The target was an anti-sigma factor antagonist from Actinomycetota.

Target sequence: MSFTTKVHTDDGVVTIRLTGELDSRSAPSLNEIIVEATESTVRRLVLLAEDLTYMSSAGLRCLVFAHQKLGRGVDIVLVGATPEVAETIRLTGFDRSLVMQGATER

Starting binder sequence: PDLTDEEIAEVYRRLFERLGKGDLFERIVREYGHSSRRRLLNVLAIMLLAILLRRRAAGDDSEEYREARRELERLVEIEAENAARANQ

The two are predicted to dock like this:
Amino acid sequence: MSFTTKVHTDDGVVTIRLTGELDSRSAPSLNEIIVEATESTVRRLVLLAEDLTYMSSAGLRCLVFAHQKLGRGVDIVLVGATPEVAETIRLTGFDRSLVMQGATER
Amino acid sequence: PDLTDEEIAEVYRRLFERLGKGDLFERIVREYGHSSRRRLLNVLAIMLLAILLRRRAAGDDSEEYREARRELERLVEIEAENAARANQ
Repeated sequence: MSFTTKVHTDDGVVTIRLTGELDSRSAPSLNEIIVEATESTVRRLVLLAEDLTYMSSAGLRCLVFAHQKLGRGVDIVLVGATPEVAETIRLTGFDRSLVMQGATER
Repeated sequence: PDLTDEEIAEVYRRLFERLGKGDLFERIVREYGHSSRRRLLNVLAIMLLAILLRRRAAGDDSEEYREARRELERLVEIEAENAARANQ
């Protein structure tokens, strides 16, 4: 049960690769990374989630915070979420605040 | 102190009932009760979070709302600690 990130920023696009489980133990580190990476002007935040195996309510809260911080002018794109992670987001209706790509549609 | 999964579920039941959502709690248990315990507890936490976000957006800042929010935060931390211990 480990959580790691890799961050890349290019031309206002911040890309964060998420690996492992995002829960209350790991969410603070992701929150810090988002705050730090978005100190400069950000046009888009891309979360690569193909290796994200679990997301608790604490992890979801981290994404809600990012959405509130970045505001309406910045897209948050979630790429490759597993069916379970996508369901977690859809249960709250927060999927309406993200762009979800590559997730299983079924 | 650490709570068992059954004790955690009972705290969720009381919170849902206090917020007028006892029927929703029962539906979640019926639908997710055959899932892993971790999945069931996560869905309960997620749905409670959704309830609280909607209430805050509608202007609820009552002591009942604030207490429920604090309890959710506490339960989520306990659940994550329990999960981490189980993997050691």

All structures and binding effects described here were predicted by computation, and none was measured.

The first binder variant was p.Arg39Lys + p.Leu49Phe, both in helix 3. Arg39 had formed salt bridges with target Glu84 and Glu87 and a hydrogen bond to Thr88, while Leu49 lay against target Leu60 and Arg61. Predicted affinity was lower, so the starting design remained the current lead. Phe49 additionally reached target Val64, but Lys39 retained only target Glu84, probably because lysine cannot span partners as arginine's broad guanidinium group can.

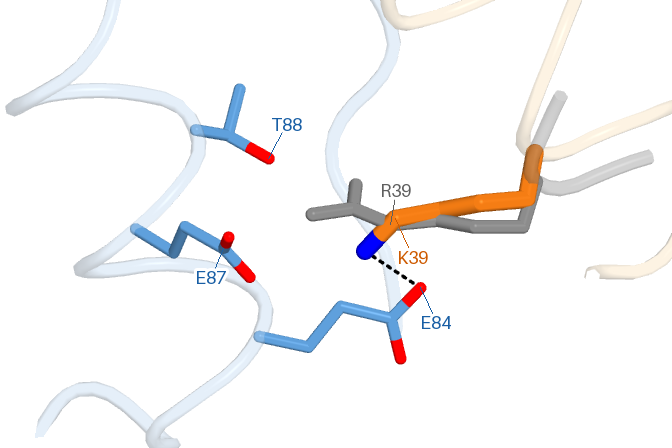
Binder p.Arg39Lys, with the old side chain in gray, the new in orange and target Glu84, Glu87 and Thr88 in blue. Dashes in these pictures mark polar contacts in a single prediction; the text goes by what most predictions agree on, which may be fewer bonds.

In helix 4, p.Leu72Met replaced a leucine that had no persistent target contact. It was predicted to be very harmful. Met72 made no lasting contact either; binder Ala83 gained target Arg25, and binder Ile46 lost target Leu60. These shifts hardly explained the loss, which may reflect disturbed packing within the binder.

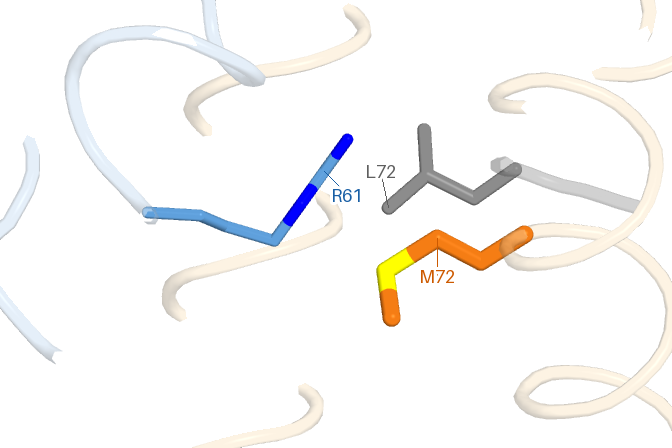
Binder p.Leu72Met with target Arg61.

The variant p.Ile46Glu + p.Leu72His changed the same leucine along with helix 3's Ile46, which had nestled against target Ser57, Leu60 and Thr88. Predicted affinity was far lower. The binder could not be placed reliably. Burying a carboxylate in a largely nonpolar site was a plausible cause, though His72 may have contributed.

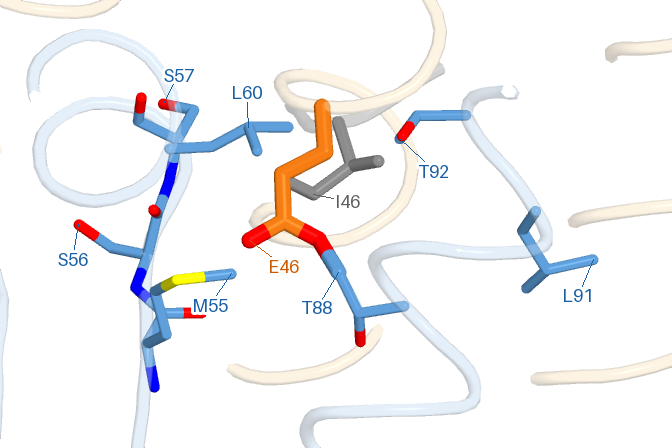
Binder p.Ile46Glu with target Ser57, Leu60 and Thr88.

Next, p.Ile46Val shortened that isoleucine by one carbon. This was predicted to be helpful, and the variant became the current lead. Val46 kept the earlier contacts and added target Thr92, whose backbone gained a hydrogen bond from binder Arg54. Binder Arg39 lost its salt bridge to target Glu84, and binder Asn42 its contact with target Ser56. The smaller side chain may have let the helix settle toward target Thr92.

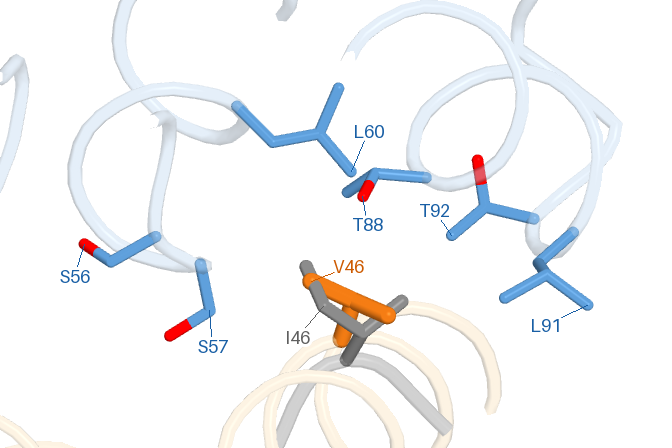
Binder p.Ile46Val with target Ser57, Leu60, Thr88 and Thr92.

The substitution p.Asn42Gln lengthened a helix 3 residue that had touched target Tyr54 and hydrogen-bonded to the backbone of Met55 and Ser57. Predicted affinity was higher, and Gln42 was carried forward. It kept target Tyr54 and Met55 but lost the Ser57 bond, so the contacts left the gain unexplained.

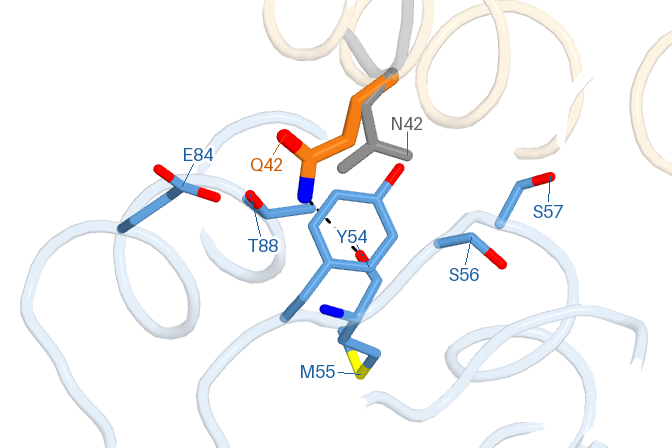
Binder p.Asn42Gln with target Tyr54, Met55 and Ser57.

Also in helix 3, p.Arg38Thr + p.Val46Ile restored isoleucine beside target Leu60 and removed an arginine that had paired with target Glu21 and leaned on Tyr54. The combination was predicted to be strongly harmful. No dependable binding arrangement emerged. Losing the salt bridge probably compounded the reversal of a helpful substitution.

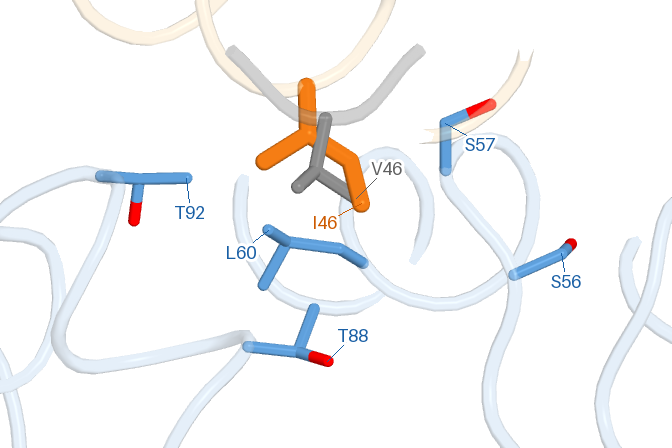
Binder p.Val46Ile with target Ser57, Leu60, Thr88 and Thr92.

The variant p.Gln42Trp + p.Ala80Leu enlarged Gln42, which had engaged target Tyr54 and Met55, and helix 4's Ala80, which had touched target Arg25. Predicted affinity was much lower. The binder's position became uncertain, suggesting that one or both sites lacked room for the added bulk.

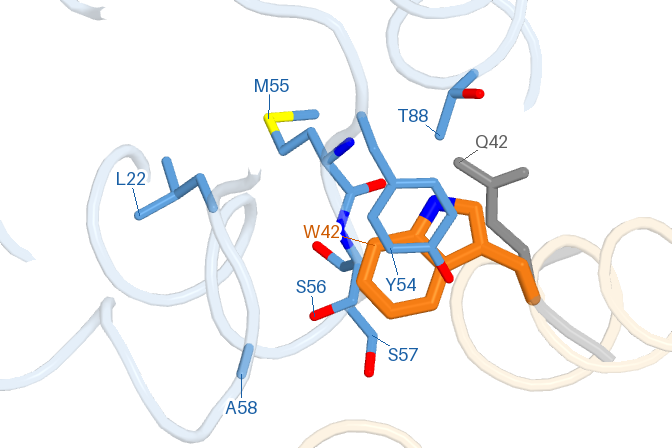
Binder p.Gln42Trp, laid onto the earlier design's pose, with target Tyr54, Met55 and Ser57.

With p.Ala45Gly + p.Val76Glu, both helices changed again. Ala45 in helix 3 had only grazed target Ser57, and Val76 in helix 4 had brushed target Ser24, Ser57 and Ala58. The pair was predicted to be helpful and joined the current lead. Gly45 remained marginal, whereas Glu76 settled against target Ser57 and Ala58, hydrogen-bonding to the former and to the latter's backbone. Its own backbone bonded to target Ser24, and it took over the salt bridge to target Arg61 from binder Glu73. This polar network was the likeliest explanation, although neither substitution was tested alone.

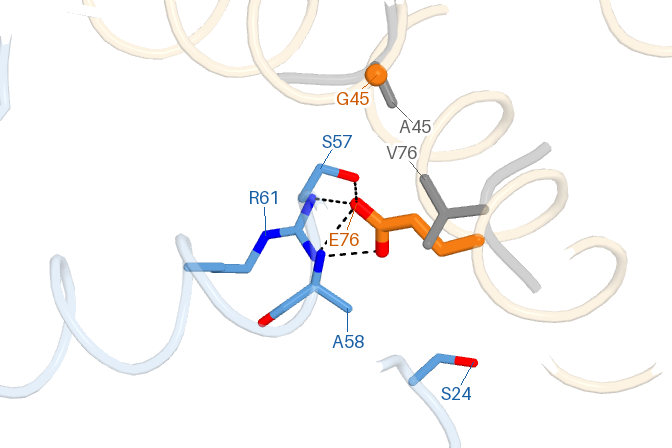
Binder p.Ala45Gly + p.Val76Glu with target Ser24, Ser57, Ala58 and Arg61.

In helix 4, p.Glu73Asn neutralized a glutamate that now only skimmed target Arg61. Predicted affinity was about the same, and the current lead stood. Asn73 hydrogen-bonded to that arginine, perhaps adding little because binder Glu76 already engaged it.

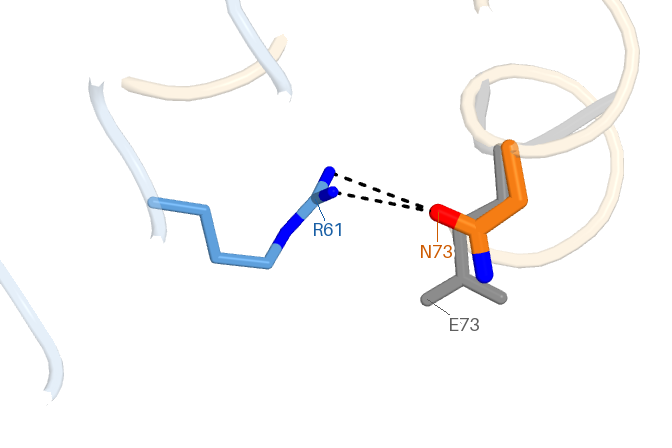
Binder p.Glu73Asn with target Arg61.

The substitution p.Ala80Thr introduced a hydroxyl where alanine had rested against target Asp23 and Arg25. It was predicted to be harmless but was not retained. Thr80 kept those contacts and hydrogen-bonded to target Ser24, while binder Ala84 lost target Arg25, so gains and losses may have cancelled.

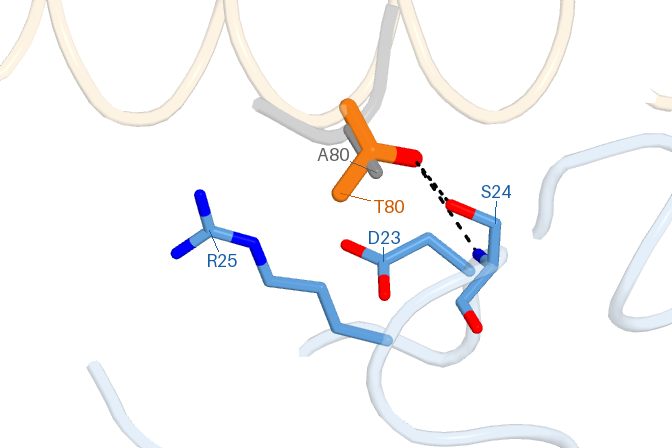
Binder p.Ala80Thr with target Asp23, Ser24 and Arg25.

In helix 3, p.Leu53Tyr replaced a leucine lying against target Val64. Predicted affinity hardly moved, and leucine stayed. Tyr53 made the same contact, and binder Gln42 gained packing against target Glu84. The ring apparently offered nothing beyond leucine's nonpolar surface.

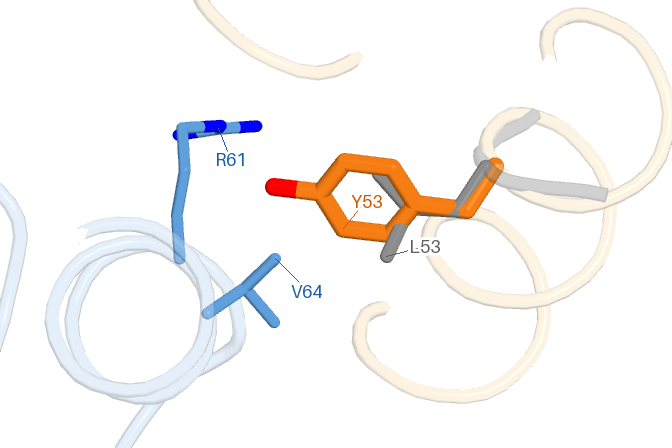
Binder p.Leu53Tyr with target Arg61 and Val64.

Next, p.Glu77Asp shortened a helix 4 side chain that had made glancing contact with target Ser24. The change was predicted to be harmless, leaving the current lead in place. Asp77 hydrogen-bonded to that serine, possibly just replacing a bond to water.

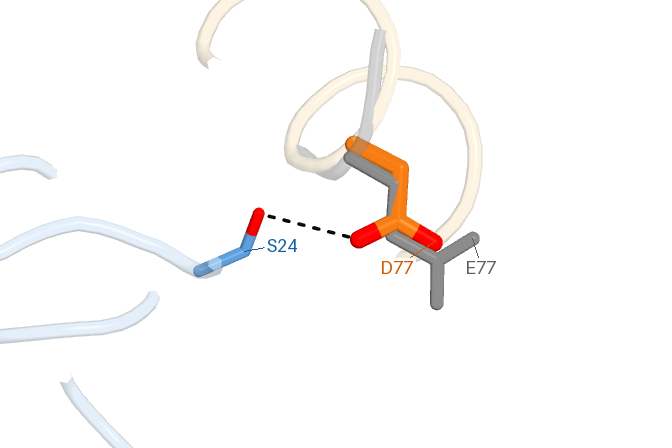
Binder p.Glu77Asp with target Ser24.

The substitution p.Ala50Thr enlarged a helix 3 residue seated against target Thr92. Predicted affinity was essentially unchanged, and alanine was kept. Thr50 touched that residue only lightly, suggesting that close packing here mattered little.

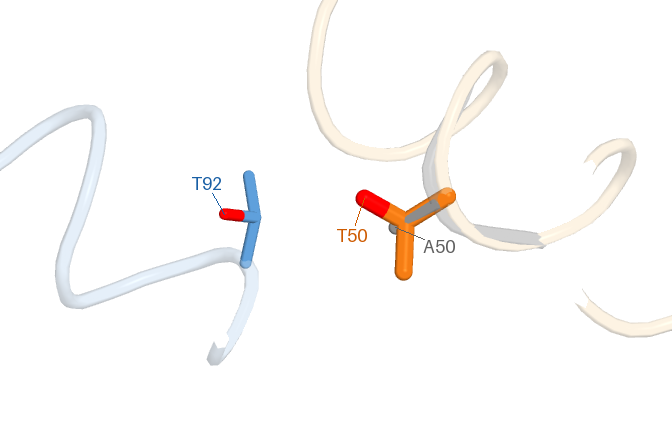
Binder p.Ala50Thr with target Thr92.

In p.Lys21Arg + p.Ala84Arg, the helix 2 lysine had lacked a stable target contact, while the helix 4 alanine had touched target Arg25. The variant was predicted to be harmless and was not adopted. Binder Arg21 remained unengaged, and binder Arg84 lay against target Arg25, where repulsion between like charges may have offset any extra packing.

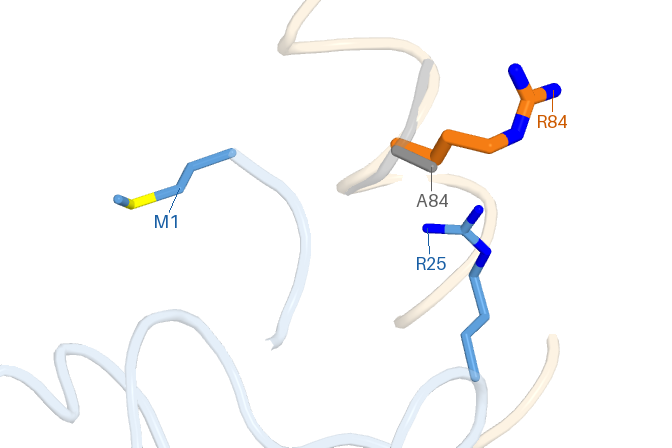
Binder p.Ala84Arg with target Met1 and Arg25.

The variant p.Leu48Phe + p.Glu76Ile altered a helix 3 leucine without lasting target contact and the glutamate linking target Ser24, Ser57, Ala58 and Arg61. Predicted affinity was far lower. Ile76 engaged only target Ser24, binder Glu73 resumed its salt bridge with target Arg61, and binder Ala84 lost target Arg25. Removing the carboxylate was a likely cause, though Phe48 could also have strained the fold.

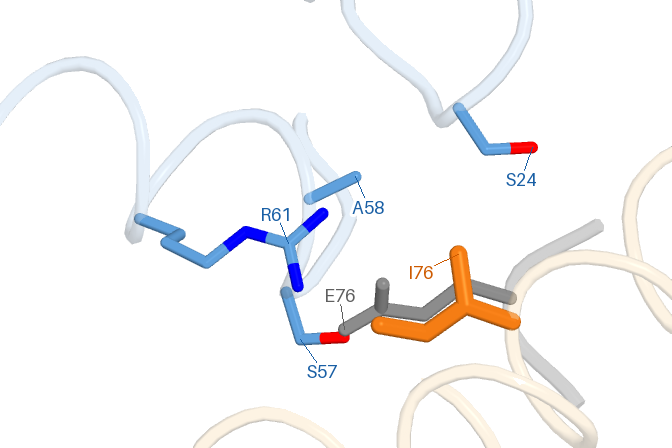
Binder p.Glu76Ile with target Ser24, Ser57, Ala58 and Arg61.

In helix 3, p.Gln42Phe + p.Gly45Thr enlarged residues a turn apart. Gln42 had touched target Tyr54 and hydrogen-bonded to the Met55 backbone and, by now, Glu84; Gly45 had grazed target Ser57. The pair was predicted to be very harmful. Phe42 contacted target Tyr54, Ser56 and Thr88 without hydrogen bonds, and Thr45 pressed against target Ser57. Binder Glu79 gained a bond to target Tyr54, but binder Arg38 lost target Glu21 and Tyr54, and binder Tyr32 its bond to target Glu87. The added bulk may have displaced the helix.

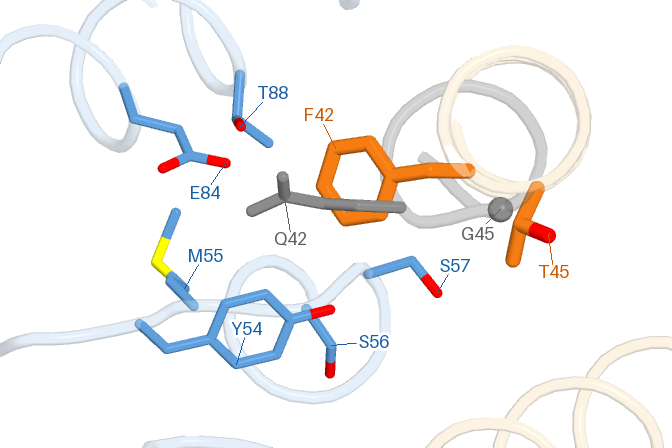
Binder p.Gln42Phe + p.Gly45Thr with target Tyr54, Met55, Ser57 and Glu84.

The substitution p.Leu49Phe was then tried alone, where leucine had contacted target Ser57, Leu60 and Arg61. Predicted affinity was similar, and leucine remained. Phe49 added target Val64, and binder Tyr32 gained packing against target Glu87. This tolerance pointed to p.Arg39Lys as the first variant's liability, although the backgrounds differed.

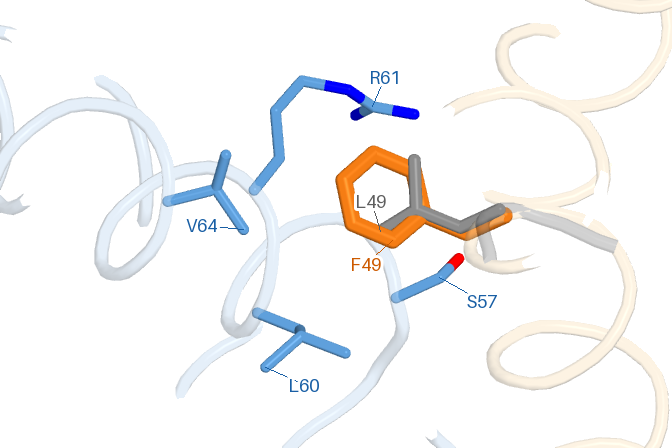
Binder p.Leu49Phe with target Ser57, Leu60, Arg61 and Val64.

The best design overall carried p.Asn42Gln + p.Ala45Gly + p.Ile46Val + p.Val76Glu. Its predicted affinity was far higher than the starting design's, and its interface was modelled with confidence.

Final binder sequence: PDLTDEEIAEVYRRLFERLGKGDLFERIVREYGHSSRRRLLQVLGVMLLAILLRRRAAGDDSEEYREARRELERLEEIEAENAARANQ

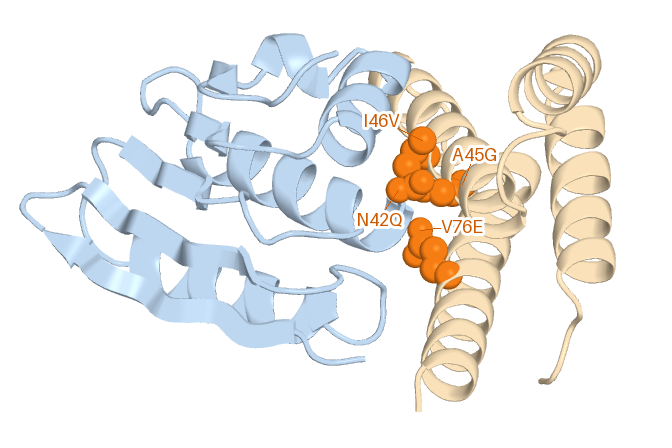
The final complex, with the target in pale blue, the binder in pale orange and side chains differing from the start as orange spheres.

Taken together, the predictions favored a compact nonpolar face on binder helix 3, with Val46, flanked by Val43, Met47 and Leu49, covering target Leu60, Thr88, Leu91 and Thr92. Around it they favored polar binder anchors: Gln42 at the target Met55 backbone, Arg38 at target Glu21, Arg39 at target Glu87 and Thr88, and Glu76, accompanied by Gly45, at target Ser57, Ala58 and Arg61. Binder positions 49 and 53 accepted leucine or an aromatic ring, while extra hydrogen bonds from 73, 77 and 80 brought no predicted gain. The predictions disfavored replacing binder Leu72, despite its lack of steady target contact. On the evidence of paired substitutions only, they also argued against charge at binder position 46, aromatic bulk at 42 and replacement of the charged anchors at 38, 39 and 76.